Client: The target is the bacterial 3-deoxy-D-manno-octulosonate 8-phosphate phosphatase KdsC: MFDLNPQLLSVVKQLKLLILDVDGVLTDGRLFFDDSGKEYKCFHARDGHGIKLLRQTGVEVAVISGRKSNSVTLRMQGLGVELVYQGHENKRAAFAEILQRLALRPEQVAYIGDDILDLPVMRQVGFAVAVQDANFVLKNHAHWQTQTPGGLGAVREVCDLIMQAQGSFDGVLQTYL

The starting design is a 63-residue minibinder: MRSPEEEYKRAYEEVLAEFGDELDEEYVLSVTRSLLARYLIYMLEQGYPEEVEEPFERYYFGR

Backbone model:
Amino acid sequence: MFDLNPQLLSVVKQLKLLILDVDGVLTDGRLFFDDSGKEYKCFHARDGHGIKLLRQTGVEVAVISGRKSNSVTLRMQGLGVELVYQGHENKRAAFAEILQRLALRPEQVAYIGDDILDLPVMRQVGFAVAVQDANFVLKNHAHWQTQTPGGLGAVREVCDLIMQAQGSFDGVLQTYL
Amino acid sequence: MRSPEEEYKRAYEEVLAEFGDELDEEYVLSVTRSLLARYLIYMLEQGYPEEVEEPFERYYFGR
Repeated sequence: MFDLNPQLLSVVKQLKLLILDVDGVLTDGRLFFDDSGKEYKCFHARDGHGIKLLRQTGVEVAVISGRKSNSVTLRMQGLGVELVYQGHENKRAAFAEILQRLALRPEQVAYIGDDILDLPVMRQVGFAVAVQDANFVLKNHAHWQTQTPGGLGAVREVCDLIMQAQGSFDGVLQTYL
Repeated sequence: MRSPEEEYKRAYEEVLAEFGDELDEEYVLSVTRSLLARYLIYMLEQGYPEEVEEPFERYYFGR
């Protein structure tokens, strides 16, 4: 059970979109390379399940990453996430494109970030979230900070928080009982 | 500490200066509300819960 004050609860209830950074949010921020220069990413299974559940409730999910990685493409494809914006060092521009495509306002959006490159978007969204181990500056620009570190379930935590605040968690749970 | 009204006006001017040429008024107001919400959360953290509820209703939700 998440302890949201009534004002934050009202903010979270109106969300229609969750945008995710990859490195340090869906992953723990470590980069894995082999001797040939291949890069690997380690995703948490519980985050994936949280994303699927959240999308089932009608809240859309998108990804904005400054890096390009085929593993991100494949991971998001397997989760049914179609809004994947990779190679976007300017996250603000990707954010604006997503809002236009979905006809959303910033107050209807949540963003989970871990570092200063996330600030141009976090400053604009209705629900800015910093992962537990985010850069210390993000705390001053977040509406919420997770208890779970990036890559270790932080995204799942936020998915559960949104579904609980919107009253949609029980409906999703029933499909598994 | 700025009042919620002072912060709303300050935030609006900041957002308008940064984004006003690129975005419509409704978008500027949406971003302004996001900044105000963070400030009101800060006020809660500083022990001013009685001063947060009305500004959320008035400025964030337009009630």

Where does it sit?

Consultant: Its first helix faces target R92 and R123, its second runs past target P106 toward H143, and its third lies along the target helix bearing Q7 and Q14. All structures and binding outcomes here are computed rather than measured.

Client: The first round mutates I to L at position 41, where the isoleucine rests against target H143. What happens?

Consultant: Predicted binding is much stronger, and this becomes the current lead. Leucine keeps the H143 contact and also reaches target Q7 and L8. Branching farther from the backbone probably lets the same nonpolar bulk fit better.

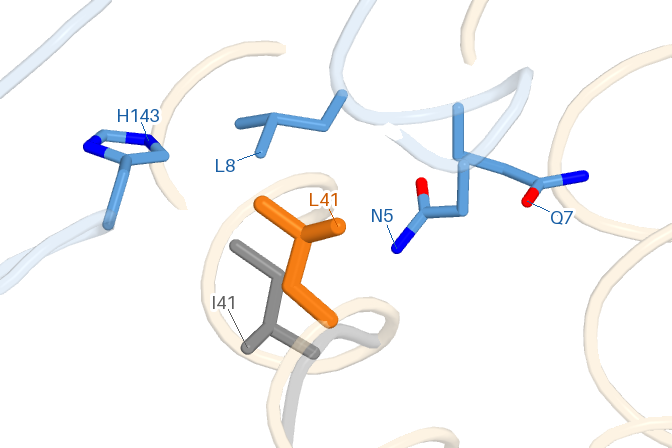
I to L at position 41, with the old side chain gray, the new one orange, and target N5, Q7, L8 and H143 blue. Throughout, dashed lines are the polar contacts of just the one model drawn; only those that persist from model to model count as bonds in the text.

Client: What about L to F at position 23, a loop residue with no lasting target contact?

Consultant: That gives a predicted gain and is carried forward. The ring only grazes target R92 and A96, but binder E22 pairs with target R92 and binder S30 hydrogen-bonds to target E107. The larger side chain may help settle the loop.

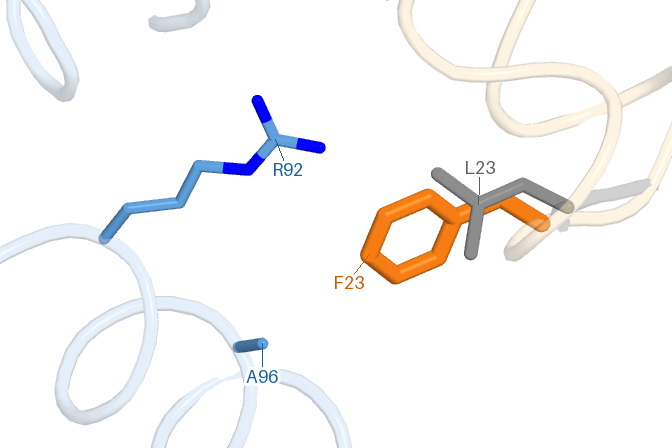
L to F at position 23, beside target R92 and A96.

Client: And E to Y at position 26? This second-helix glutamate forms a salt bridge with target R105.

Consultant: The modelled interaction gets much weaker. Tyrosine finds no steady partner, and binder S30 loses its hydrogen bond to target E107. The lost charge or an awkwardly placed ring could be responsible.

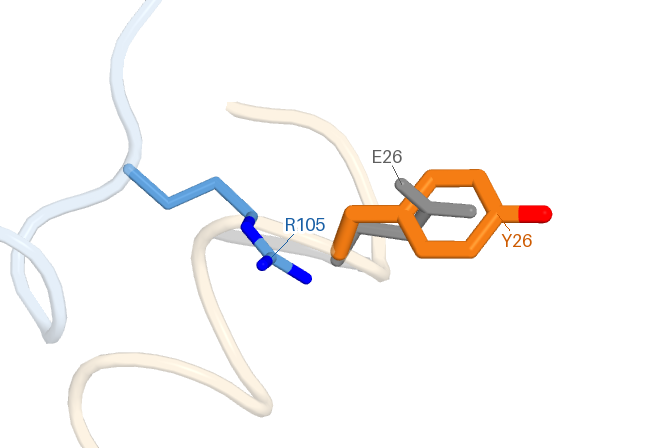
E to Y at position 26, beside target R105.

Client: In the first helix, binder F19 lies against target R92 and Q124. How does F to Y at position 19 fare?

Consultant: Predicted binding is about the same, so the current lead keeps phenylalanine. Tyrosine touches the same residues, and its hydroxyl seems to add little. The salt bridge from binder E18 to target R123 drops out at no evident net cost.

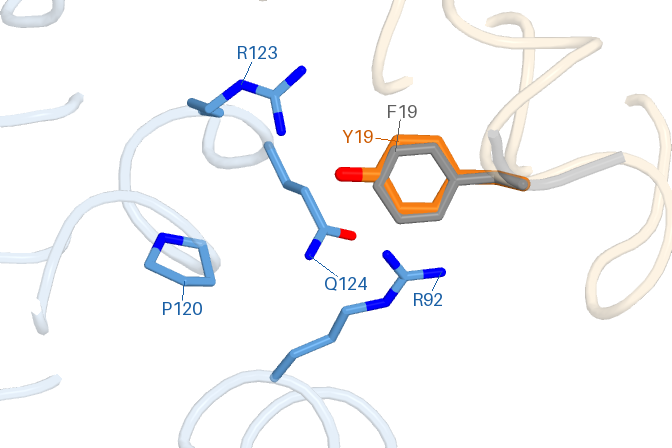
F to Y at position 19, among target R92, P120, R123 and Q124.

Client: What of L to K at position 16, a first-helix residue without a regular target partner?

Consultant: It performs comparably in silico and is not kept. Lysine also stays clear of the target, which likely explains the tolerance, although binder D24 picks up a salt bridge with target R105.

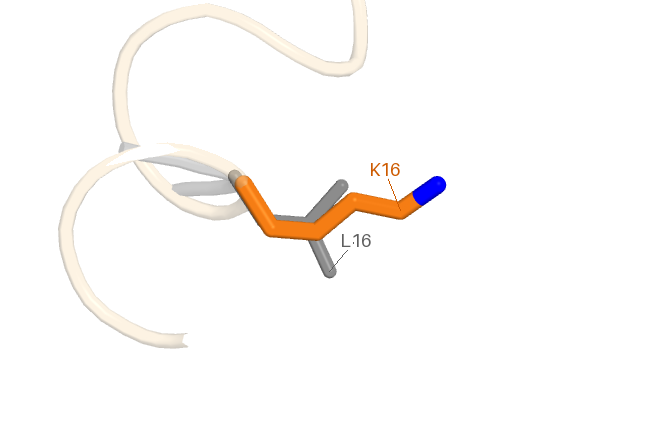
L to K at position 16, with no target residue near enough to draw.

Client: Binder Y27, in the second helix, touches target L99 and P106 and hydrogen-bonds to Q124. What does Y to F at position 27 do?

Consultant: It is predicted to impair binding. Phenylalanine retains only the P106 contact. The hydroxyl probably both supplies the bond to Q124 and holds the ring against L99.

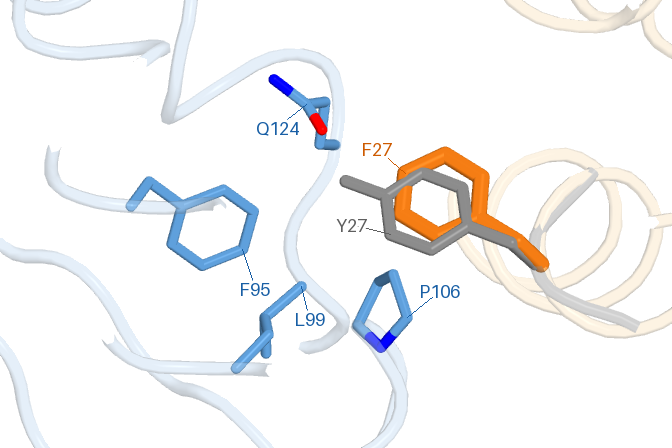
Y to F at position 27, among target F95, L99, P106 and Q124.

Client: Next is E to L at position 18, where the first-helix glutamate forms salt bridges with target R92 and R123.

Consultant: That brings a predicted loss. Only a hydrogen bond from the binder backbone to R92 is seen at this position. A nonpolar side chain cannot complement the arginines' charge, the likely cause.

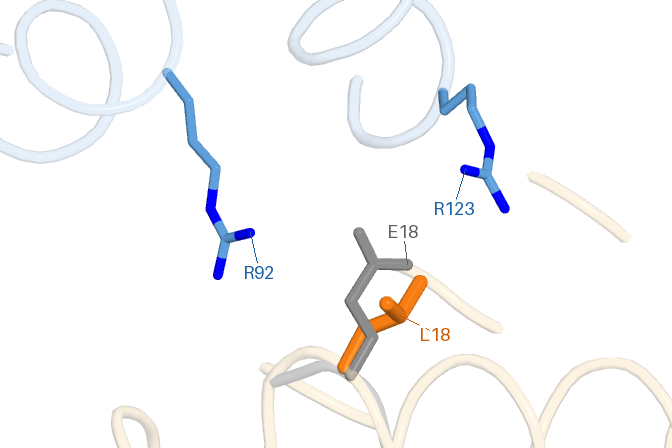
E to L at position 18, beside target R92 and R123.

Client: How about R to L at position 38? This second-helix arginine lies across target N140, H141, A142 and H143.

Consultant: The variant underperforms badly in silico and cannot be placed reliably on the target. Leucine presumably lacks the reach and polar tip that suit this stretch.

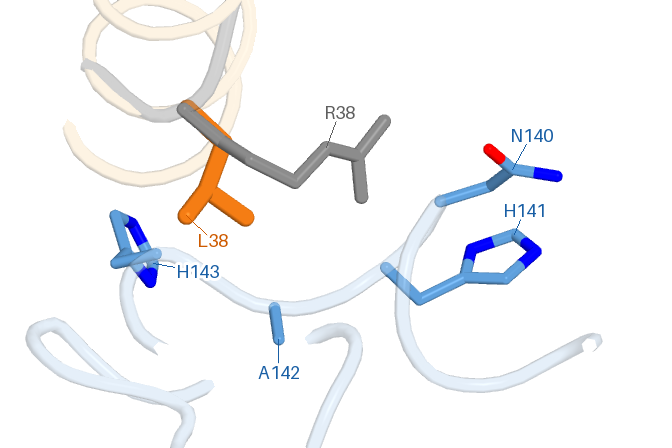
R to L at position 38, overlaid on the current lead's pose, with target N140, H141, A142 and H143.

Client: A turn away, binder S34 hydrogen-bonds through its backbone to target H143. What follows from S to H at position 34?

Consultant: Predicted binding is far weaker, and no trustworthy arrangement of the complex emerges. Histidine could make the same backbone bond, so I suspect its ring is too large for the space.

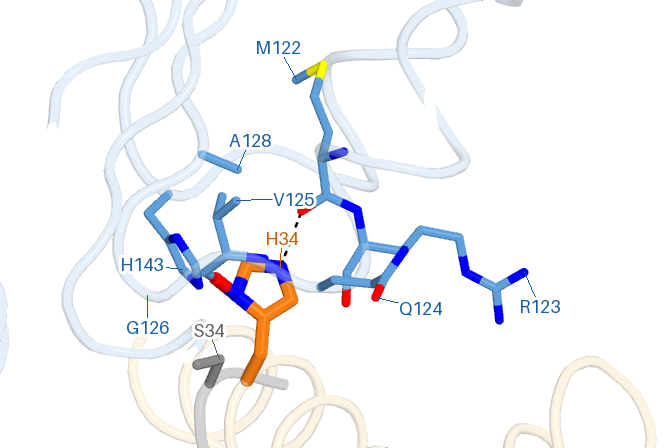
S to H at position 34, with target residues including Q124, V125, G126 and H143.

Client: Then S to Y at position 30, also in the second helix? The serine nestles against target R105, P106 and E107, hydrogen-bonding to the backbone and side chain of E107.

Consultant: The predicted loss is large, and the binder's placement becomes uncertain. Serine seems to fit closely against this target loop, where tyrosine would crowd it and carry the hydroxyl too far out.

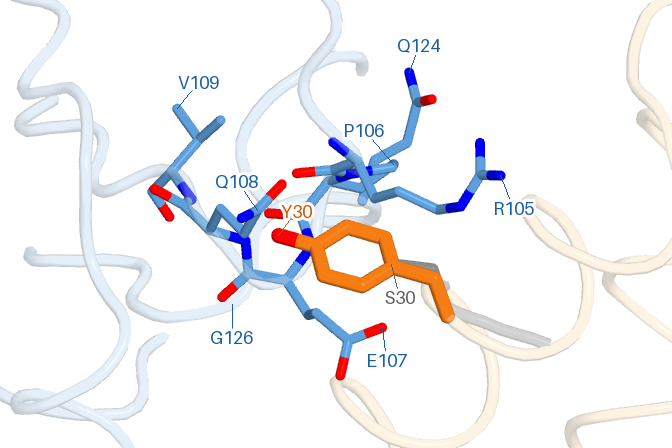
S to Y at position 30, overlaid on the current lead's pose, with target residues including R105, P106 and E107.

Client: This round mutates E to Q at position 26, the glutamate paired with target R105.

Consultant: The modelled interaction is essentially unchanged, and glutamate stays. Glutamine merely brushes R105, so the salt bridge looks dispensable. That suggests tyrosine's trouble here comes from its bulk or shape more than from the missing charge.

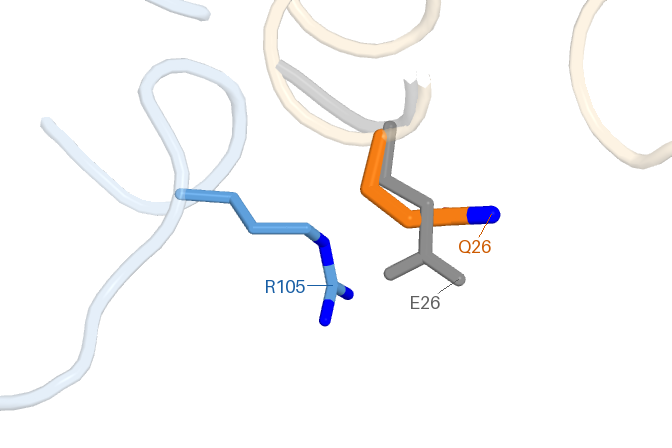
E to Q at position 26, beside target R105.

Client: In the third helix, binder V52 rests on target Q7. What about V to Q at position 52?

Consultant: It is predicted to impair binding severely. Glutamine makes no lasting contact, and binder F56, Y60 and F61 lose their contacts with target Q7, Q14 and S10, respectively. New contacts from binder R33 and L40 do not compensate. The compact valine may seat the whole helix.

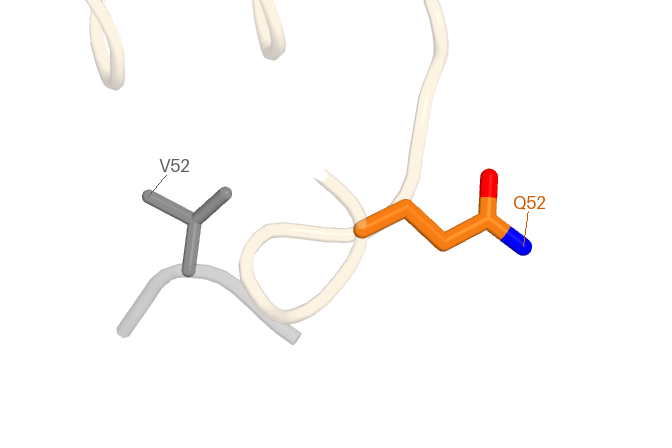
V to Q at position 52, with the earlier binder overlaid on the new pose and no target residue near enough to draw.

Client: And A to Q at position 37? This second-helix alanine just skims target V11 and H143.

Consultant: The modelled interaction gets far weaker. Glutamine presses against H143 and some contacts form elsewhere, but binder L41 and L44 both lose target Q7. The longer side chain may wedge that end of the helix away.

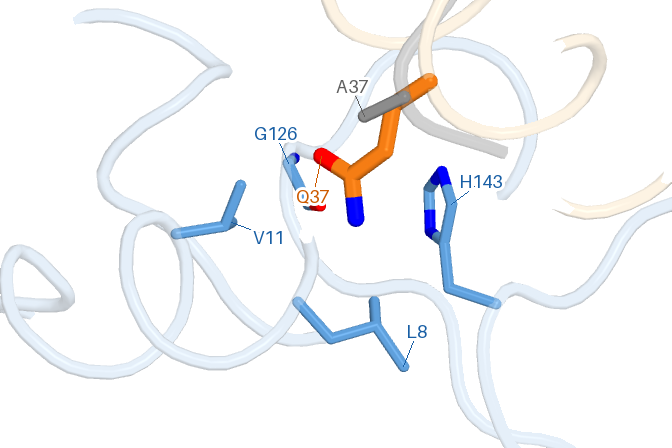
A to Q at position 37, among target L8, V11, G126 and H143.

Client: What does R to N at position 38 do, given that the arginine spans target N140 through H143?

Consultant: It produces a large predicted loss. Asparagine hydrogen-bonds to the backbone of N140 but gives up the broad contact, and binder L41 and L44 part from target Q7. With leucine also faring poorly, arginine's length seems important, and polarity alone is not enough.

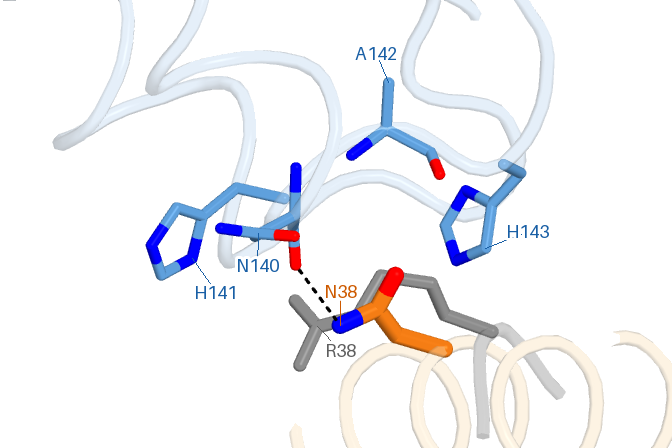
R to N at position 38, beside target N140, H141, A142 and H143.

Client: Binder P55, in the third helix, has no steady contact with the target. How does P to A at position 55 fare?

Consultant: It outperforms the current lead in silico and takes its place. Alanine does not engage the target either. Binder S34 gains a hydrogen bond to the backbone of target G126, and binder L44 shifts from target Q7 to N5. These contacts do not clearly explain the result, but replacing proline may allow a more regular helix.

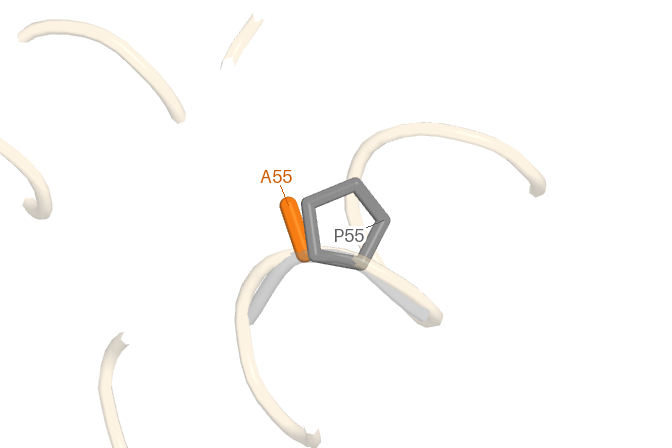
P to A at position 55, with no target residue near enough to draw.

Client: What about S to K at position 30? The serine now touches target P106 and E107 and hydrogen-bonds to the E107 backbone.

Consultant: Predicted binding is much weaker, with no dependable placement of the binder. Lysine might seem a good partner for E107, but like tyrosine it is probably too big for so close an approach.

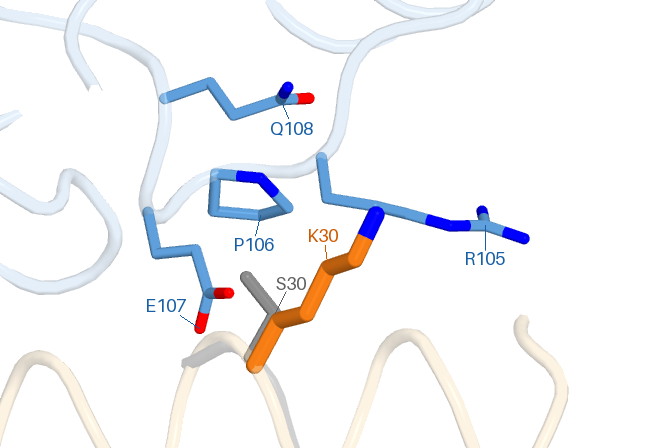
S to K at position 30, overlaid on the current lead's pose, with target R105, P106, E107 and Q108.

Client: And E to N at position 22, where the first-helix glutamate forms a salt bridge with target R92?

Consultant: The variant underperforms in silico. Asparagine has no steady target contact, likely because it is shorter and lacks the charge that attracts the arginine.

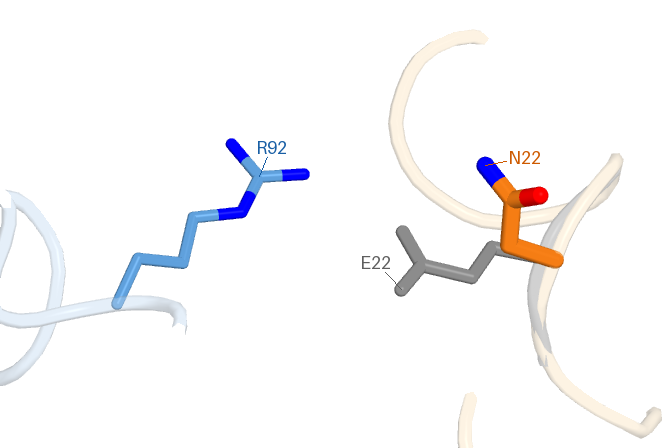
E to N at position 22, beside target R92.

Client: Which design comes out best overall?

Consultant: The one combining I to L at position 41, L to F at position 23 and P to A at position 55. Its predicted binding is much stronger than the starting design's, and its interface is modelled with confidence.

Its sequence is: MRSPEEEYKRAYEEVLAEFGDEFDEEYVLSVTRSLLARYLLYMLEQGYPEEVEEAFERYYFGR

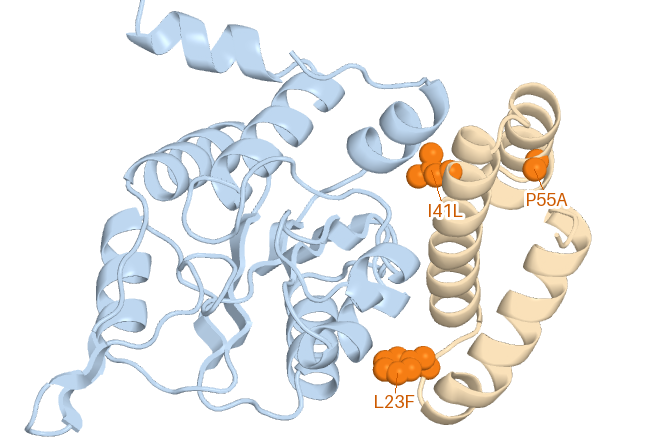
The final complex, with the target pale blue, the binder pale orange, and side chains that differ from the start as orange spheres.

Client: So what does this target want from a binder?

Consultant: The predictions favor glutamates at binder positions 18 and 22, facing the positive patch around target R92 and R123. Nearby, they favor phenylalanine at binder position 23 and accept phenylalanine or tyrosine at 19.

Along the binder's second helix, they favor tyrosine at 27 for its hydrogen bond to target Q124, small residues at 30, 34 and 37, a long arginine at 38 across target N140 through H143, and leucine at 41 against target L8 and H143. In the third helix, they prefer valine at 52 and alanine over proline at 55.

Binder position 16 tolerates lysine, and 26 accepts glutamine but not tyrosine. Above all, the predictions argue against adding bulk where the second helix runs close to the target, shortening the side chain at 38, or trading the compact valine at 52 for a longer, polar glutamine.